An antibody Fv against a DUF86 domain-containing protein from Thermoprotei

The binder covered a mostly helical surface of this DUF86 domain-containing protein, where glutamates, arginines and lysines lay among a few aromatic and aliphatic side chains. All structures and binding effects described here were computed, and however plausible, none was measured.

Target sequence: MIINSLIESLGEYTKRLEELTLDDWRALYAGVYLLQIQAQALIDIVVKGCSELGLKVEGYVEAGKKLMDVGIISKEEFEFYRRVVGFRNIAVHAYASIDLEIVRRIITEREFERVYYLALKIVNELKKRGIDP

Starting Fv: VH: EVQLQESGPSLVKPSQTLSLTCSVTGDSVARHSWSWIRKFPGNKLEYMGYISYDGSATYHPSLKSRISITRDTSKNQHYLQLSSVTTEDTATYYCANYNLYYWGEGTLVTVSA VL: DIVLTQSPATLSVTPGDSVSLSCRASQSIGYYLHWYQQKSHESPRLLIKYAMKSASGIPSRFSGSGSGTDFTLSINSVETEDFGMYFCQQDEKSLRTFGGGTKLEIK

Backbone model:
């Protein structure tokens, strides 16, 4: 239910990123915002997944590690998730430090697609364990 | 629309250096990461490596001692060099963008005495 | 290296048949499996990304399924333009690997 709402929102954000054309500064900042909320949606799915599994966590990175420890995500997926958390932390807490060329690369090279497919894998693994999203 | 075109010699002698150019139109080489792939006789595809948008390159370990991927942003081109070639390097060589969504036409390179 | 094993190596069919091509990974790669078509004298063409998402402009008769280690490309009602090579490719790691291919040929 909550996880279903999060994956649907993440899918919407991913679709908006796919449609985005970086032709001026407005589009680039729309990209920043879309990437930020996409990252937050993935993090929220990971944290909710830990809660539904009864795993106690004190932070976003630890939540991803707990899912790795129980076999829901691989080590490589956890390292990618950690980078997503890092980007979100900069976007939320250190706005002036955002490297807009990194944002441009993520969008133009479609790196944001992997965020959605990681989230989809997590949701499906939770379903296999009897968790109703 | 982004288009990619490989160019270079079709015949290279053993022990020489194979040098290929990928010309990019429709976008800037500097804004993307770019891949090189080859297809051997018998339809085996091998990912050779890529150059990142920041100019750093990553190579397949089996090629690491012989391969160089570089770029020239003023010419909107990126390049593959493969040194000390043997007949086993005979293949069709492709350039592509990083995620392999767009491929060049490919160029057959034969390594023969 | 992650090894992708495609089967069968050759699939001989009549236009109108429906077929399935298999790709098996040596370790779990999640959804990070992509399918390409390569016709004679052409470059590879992306058909399916992330196991199940059709690339832009791909006919609806092509579909993909699977996750983890077992993946399938399905072609519903093969057309004459579909004959050629089909490759799976993983990018769970940035140094990608390809399957050995399945040749789809006319019976």
């Amino acid at each position: 239910m909550i996880i279903n709402s999060l994956i649907e929102s993440l899918g919407e954000y991913t679709k908006r990123l796919e449609e985005l054309t970086l032709d001026d500064w407005r589009a680039l900042y729309a990209g920043v915002y879309l990437l930020q909320i996409q990252a937050q949606a993935l993090i929220d799915i990971v944290v909710k997944g830990c809660s539904e599994l009864g795993l106690k966590v004190e932070g976003y990175v630890e939540a991803g590690k707990k899912l790795m420890d129980v076999g829901i995500i691989s080590k490589e997926e956890f390292e990618f998730y950690r980078r997503v958390v890092g980007f979100r932390n900069i976007a939320v807490h250190a706005y002036a430090s955002i490297d807009l060329e990194i944002v441009r690369r993520i969008i133009t090279e479609r790196e944001f697609e992997r965020v959605y497919y990681l989230a989809l894998k997590i949701v499906n693994e939770l379903k296999k364990r009897g968790i109703d999203p | 629309e982004v288009q990619l075109q490989e160019s270079g010699p079709s015949l290279v002698k053993p022990s020489q250096t194979l040098s290929l150019t990928c010309s990019v139109t429709g976008d800037s080489v500097a804004r993307h990461s770019w891949s090189w792939i080859r297809k051997f006789p018998g339809n085996k595809l091998e990912y050779m490596g890529y150059i990142s948008y920041d100019g750093s390159a990553t190579y397949h370990p089996s090629l690491k001692s012989r391969i160089s991927i570089t770029r020239d942003t003023s010419k909107n081109q990126h390049y593959l060099q493969l040194s000390s070639v043997t007949t086993e390097d005979t293949a069709t060589y492709y350039c592509a963008n990083y995620n392999l969504y767009y491929w060049g036409e490919g160029t057959l390179v034969t390594v023969s005495a | 290296d992650i090894v992708l094993t495609q089967s069968p190596a050759t699939l001989s069919v009549t236009p109108g048949d429906s077929v399935s091509l298999s790709c098996r990974a040596s370790q779990s790669i999640g959804y990070y499996l992509h399918w390409y078509q390569q016709k004679s004298h052409e470059s590879p063409r992306l058909l399916i990304k992330y196991a199940m998402k059709s690339a832009s402009g791909i006919p609806s008769r092509f579909s993909g399924s699977g996750s983890g280690t077992d993946f399938t490309l399905s072609i519903n009602s093969v057309e004459t333009e579909d004959f050629g090579m089909y490759f799976c490719q993983q990018d769970e790691k940035s140094l990608r690997t390809f399957g050995g291919g399945t040749k789809l040929e006319i019976k």

Numbering was sequential along each chain, with binder residues marked VH or VL. Each variant was built on, and compared with, the best design so far, called the template.

Variant 1. VH Y53→F removed the hydroxyl from a CDR-H2 tyrosine that rested against target R105. The change left predicted binding about the same and was not kept. The phenylalanine lay against R105 too, suggesting that the ring made this contact and the hydroxyl added little.

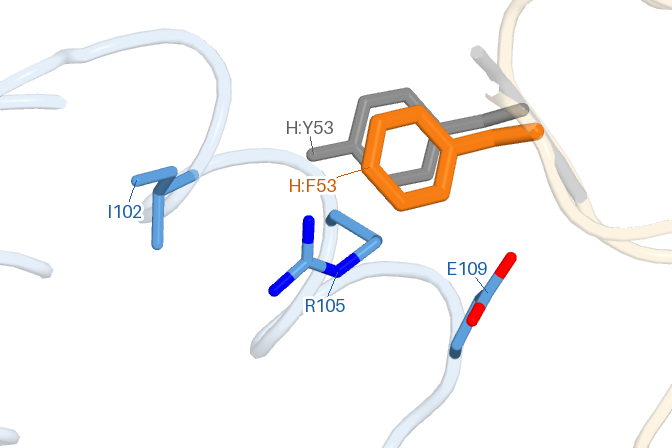
VH Y53→F near target I102, R105 and E109, with the old side chain gray, the new one orange and target residues blue. Here and below, any dashes link polar atoms that lie close in one sampled model; some don't hold up in repeat predictions, and the text doesn't count them.

Variant 2. VH Y53→N replaced the same ring, while VL G30→K altered a CDR-L1 glycine that grazed target K121. Together they probably left the binder holding the target far less tightly, by prediction, and both were dropped. No reliable pose emerged. Losing the ring on R105 or placing one lysine near another could each have been responsible.

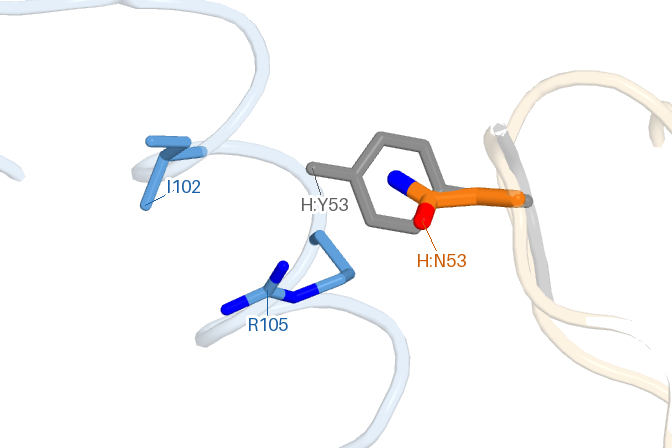
VH Y53→N beside target I102 and R105, overlaid on the template's pose.

Variant 3. VH H32→Q changed a CDR-H1 residue in slight contact with target T108 and E109, and VL K53→Y a CDR-L2 residue at the edge of target Y117. The pair seemed to hurt modelled binding badly and was discarded. The complex could not be placed with confidence, and the sparse original contacts did not explain why.

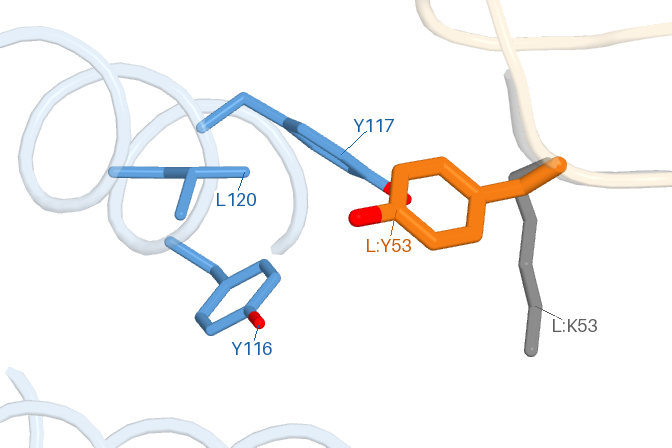
VL K53→Y near target Y116, Y117 and L120, overlaid on the template's pose.

Variant 4. VL E92→L replaced a CDR-L3 glutamate that sat close to the like charge of target E76. It strengthened predicted binding, and this variant became the template. The leucine packed against target E76 and E77, and VL Y32 gained a hydrogen bond to the backbone of target R114, although VL K49 now lay near the positive target R110. The gain likely came from trading repulsion for contact with the glutamates' carbon stems.

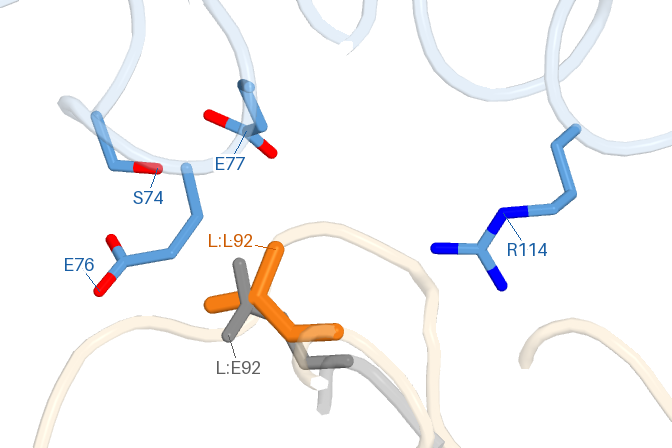
VL E92→L with target S74, E76, E77 and R114.

Variant 5. VL Y32→D replaced a CDR-L1 tyrosine that lay against target E77 and R114 and hydrogen-bonded to the R114 backbone. The binder was predicted to hold the target much less tightly, and the template stood. No dependable pose was found. Aspartate was probably too short to fill the ring's place, and it would have brought negative charge toward E77.

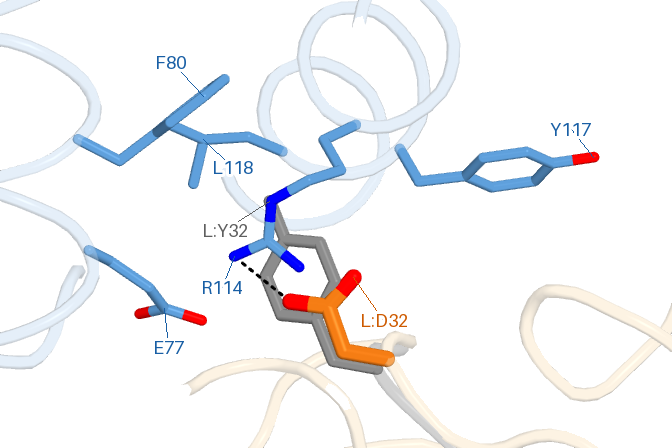
VL Y32→D among target E77, F80, R114, Y117 and L118.

Variant 6. VL Y31→T shortened the neighbouring tyrosine, which packed against target Y117, L120 and K121 and hydrogen-bonded to target N124. This appeared very harmful to computed binding and was not carried forward. The binding pose became uncertain. A threonine presumably could neither cover that largely nonpolar patch nor reach N124.

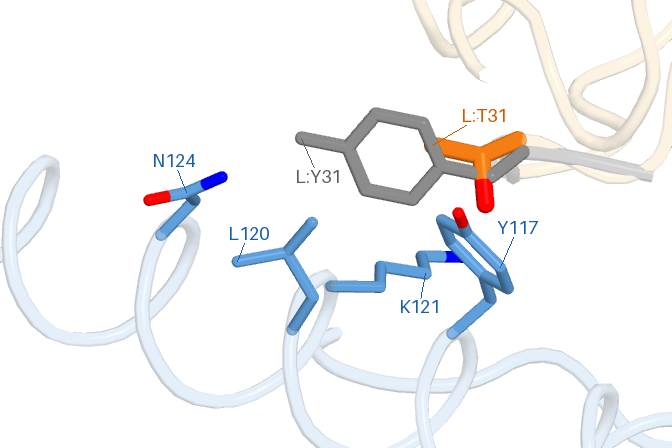
VL Y31→T facing target Y117, L120, K121 and N124, overlaid on the template's pose.

Variant 7. VH R31→K exchanged one base for another in CDR-H1, where the arginine lay near the similarly charged target R104. Predicted binding was essentially unchanged, so the arginine stayed. The lysine formed a salt bridge with target E101, but such pairs often earn little at the rim of an interface, where water competes for both charges.

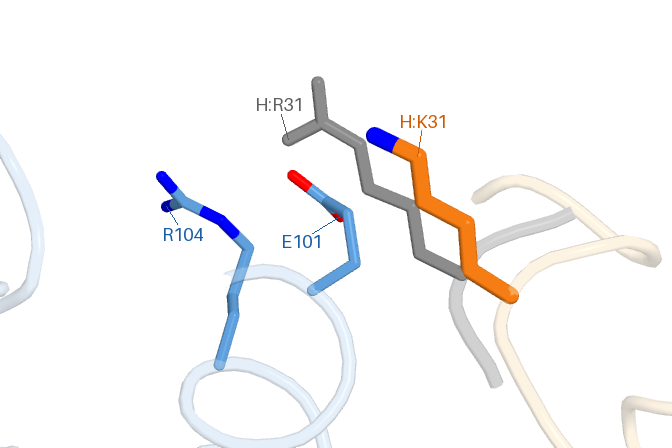
VH R31→K with target E101 and R104.

Variant 8. VL Y32→E, at the tyrosine on target E77 and R114, was combined with VL K53→I, at the lysine bordering target Y117. The modelled binder gripped the target far less tightly, and neither change was kept. No trustworthy pose resulted. The loss echoed the aspartate at VL 32, consistent with an acid being a poor substitute for the ring. However, VL K53 had also been replaced in variant 3 and was never changed alone, so its share remained unknown.

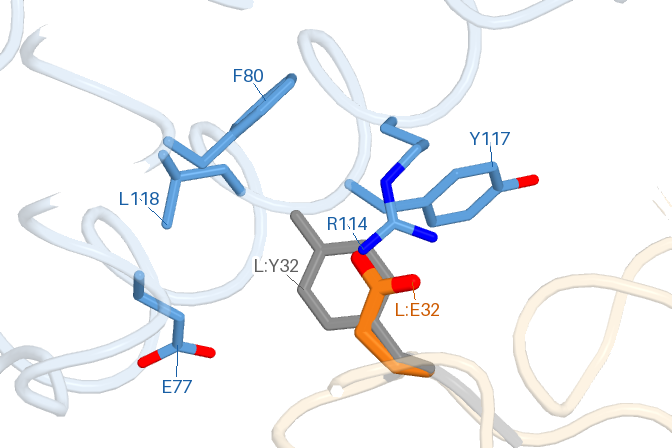
VL Y32→E among target E77, F80, R114, Y117 and L118, overlaid on the template's pose.

Variant 9. VL Y50→H put a smaller ring in place of a CDR-L2 tyrosine that spanned target E113, R114 and Y117. It seemed to damage predicted binding severely and was set aside. The histidine still touched E113 and Y117 but not R114. VL D91 lost its salt bridge and backbone hydrogen bond to R114, and VL Y32 came away from target E77. New contacts, VH Y98 on target E109 and a backbone hydrogen bond between VL L92 and R114, did not compensate. The tyrosine may have held R114 in position for its other partners.

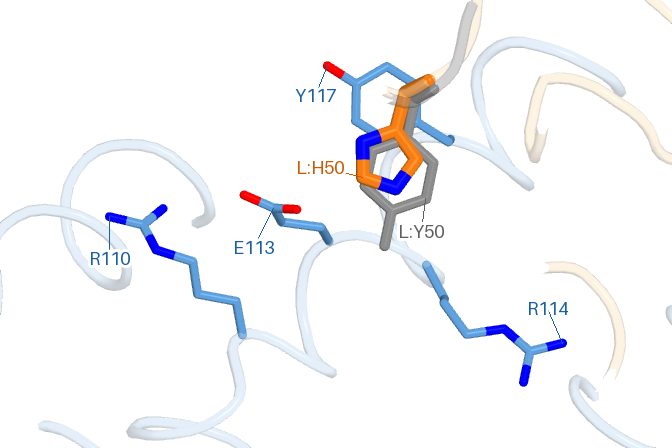
VL Y50→H with target R110, E113, R114 and Y117.

Variant 10. VL L92→F enlarged the leucine lying on target E76 and E77. It sharply weakened predicted binding, so leucine was retained. The phenylalanine touched only E77, and VL Y32 lost its own packing on that residue. The rigid ring perhaps crowded the tyrosine while fitting the two glutamates less well.

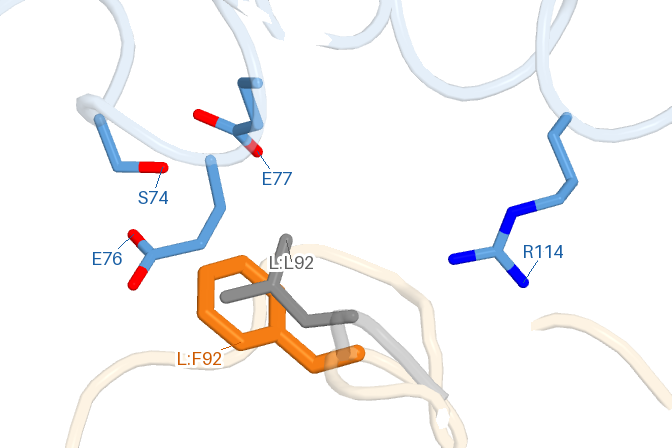
VL L92→F with target S74, E76, E77 and R114.

Variant 11. VH Y98→K changed a CDR-H3 tyrosine that only brushed target E109 and E111, and VL M52→F changed a CDR-L2 methionine resting on target Y117. The pair left the binder binding much more tightly in the prediction, and both entered the template. The phenylalanine covered target L120 as well as Y117, the lysine just reached E109, and VH S33 gained a hydrogen bond to E109. Broader nonpolar contact and a positive charge near two glutamates were both plausible causes, but they could not be separated.

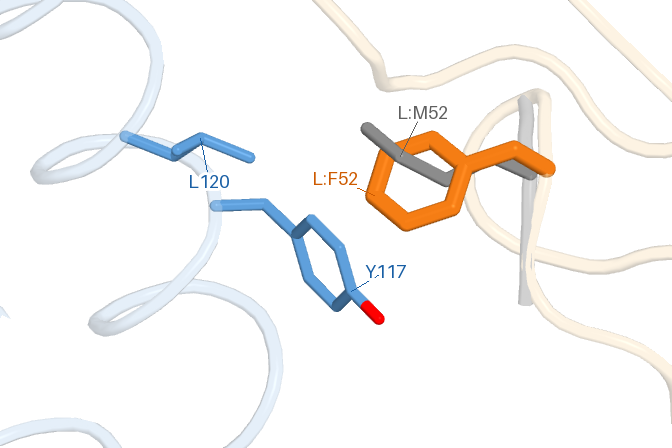
VL M52→F with target Y117 and L120.

Variant 12. VH S33→D replaced a CDR-H1 serine that hydrogen-bonded to target E109 through both backbone and side chain. The change seemed to help computed binding and was carried into the template. The aspartate kept the backbone bond and formed a salt bridge with target R105. VH A30 and R31 gained backbone hydrogen bonds to target R105 and T108, respectively, and VH H32 settled against T108, while VH Y101 lost its hydrogen bond to target E113. The salt bridge may have drawn the whole loop closer to the helix.

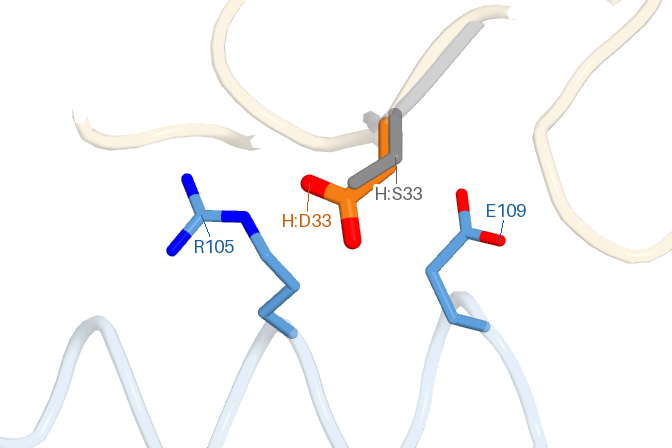
VH S33→D with target R105 and E109.

Variant 13. VL F52→I swapped the ring on target Y117 and L120 for a branched aliphatic side chain. Predicted binding stayed about level, and phenylalanine remained in the template. The isoleucine touched only Y117, so neither aromaticity nor the reach to L120 appeared essential here.

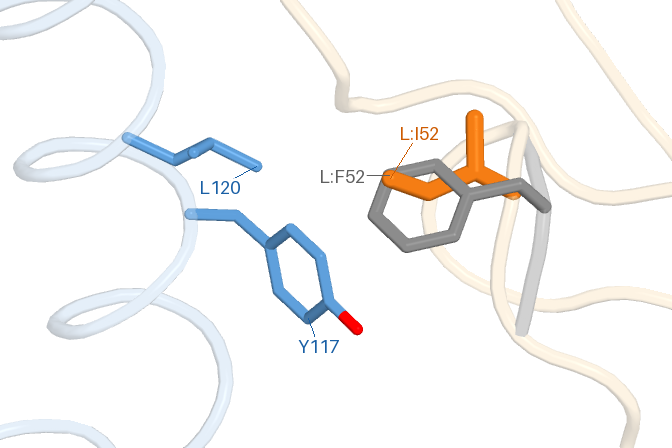
VL F52→I with target Y117 and L120.

Variant 14. VH N99→D charged a CDR-H3 asparagine that hydrogen-bonded to the backbone of target E109 and to target E111. The binder was expected to bind less tightly as a result, and the change was dropped. The aspartate made only glancing contact with E109, and the contacts that VH A30, R31 and H32 had gained in variant 12 disappeared. Unlike the amide, a carboxylate could not donate hydrogen bonds, and it was probably repelled by the two glutamates.

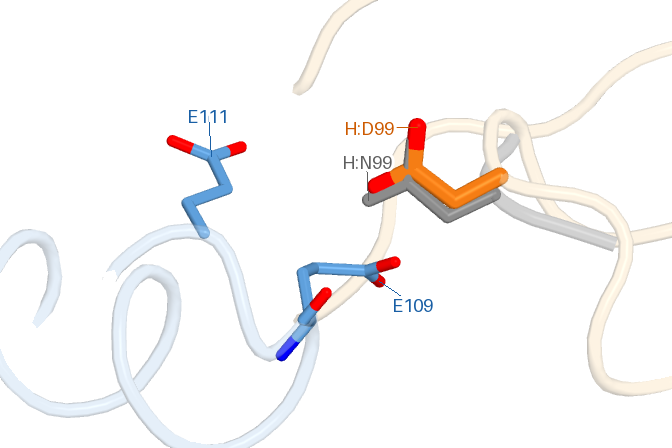
VH N99→D with target E109 and E111.

The best design was variant 12, carrying VH S33→D, VH Y98→K, VL M52→F and VL E92→L. Its predicted binding was far better than that of the starting Fv, and its interface was modelled with confidence. In that model, VH K98 formed a salt bridge with target E111, and VL K93 another with target E76.

Final Fv: VH: EVQLQESGPSLVKPSQTLSLTCSVTGDSVARHDWSWIRKFPGNKLEYMGYISYDGSATYHPSLKSRISITRDTSKNQHYLQLSSVTTEDTATYYCANKNLYYWGEGTLVTVSA VL: DIVLTQSPATLSVTPGDSVSLSCRASQSIGYYLHWYQQKSHESPRLLIKYAFKSASGIPSRFSGSGSGTDFTLSINSVETEDFGMYFCQQDLKSLRTFGGGTKLEIK

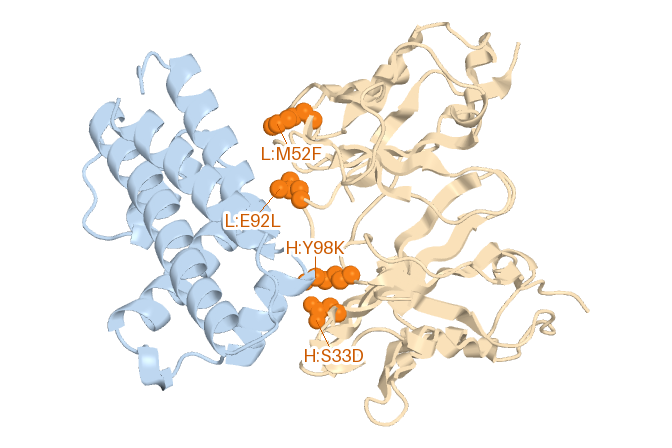
The whole final complex, with the target pale blue, the binder pale orange and side chains that differ from the start as orange spheres.

On the VL side, the predictions favored tyrosines at 31, 32 and 50, covering target E77 and the helix from E113 to N124. Target R114 was central, held between VL Y32, Y50 and D91, while VL K49 paired with target E113. Leucine suited VL 92 better than glutamate or phenylalanine, and either phenylalanine or isoleucine served at VL 52 against target Y117.

On the VH side, they favored matching the local charge: aspartate at 33 for target R105, and a neutral hydrogen-bond donor at 99 for target E109 and E111. Lysine at VH 98 fitted this pattern, though it was never tested alone. VH 53 accepted tyrosine or phenylalanine, and VH 31 arginine or lysine. The predictions argued against shrinking the three VL tyrosines, putting a bulky ring at VL 92, or placing acids at VL 32, VL 92 or VH 99, all of which faced target glutamates.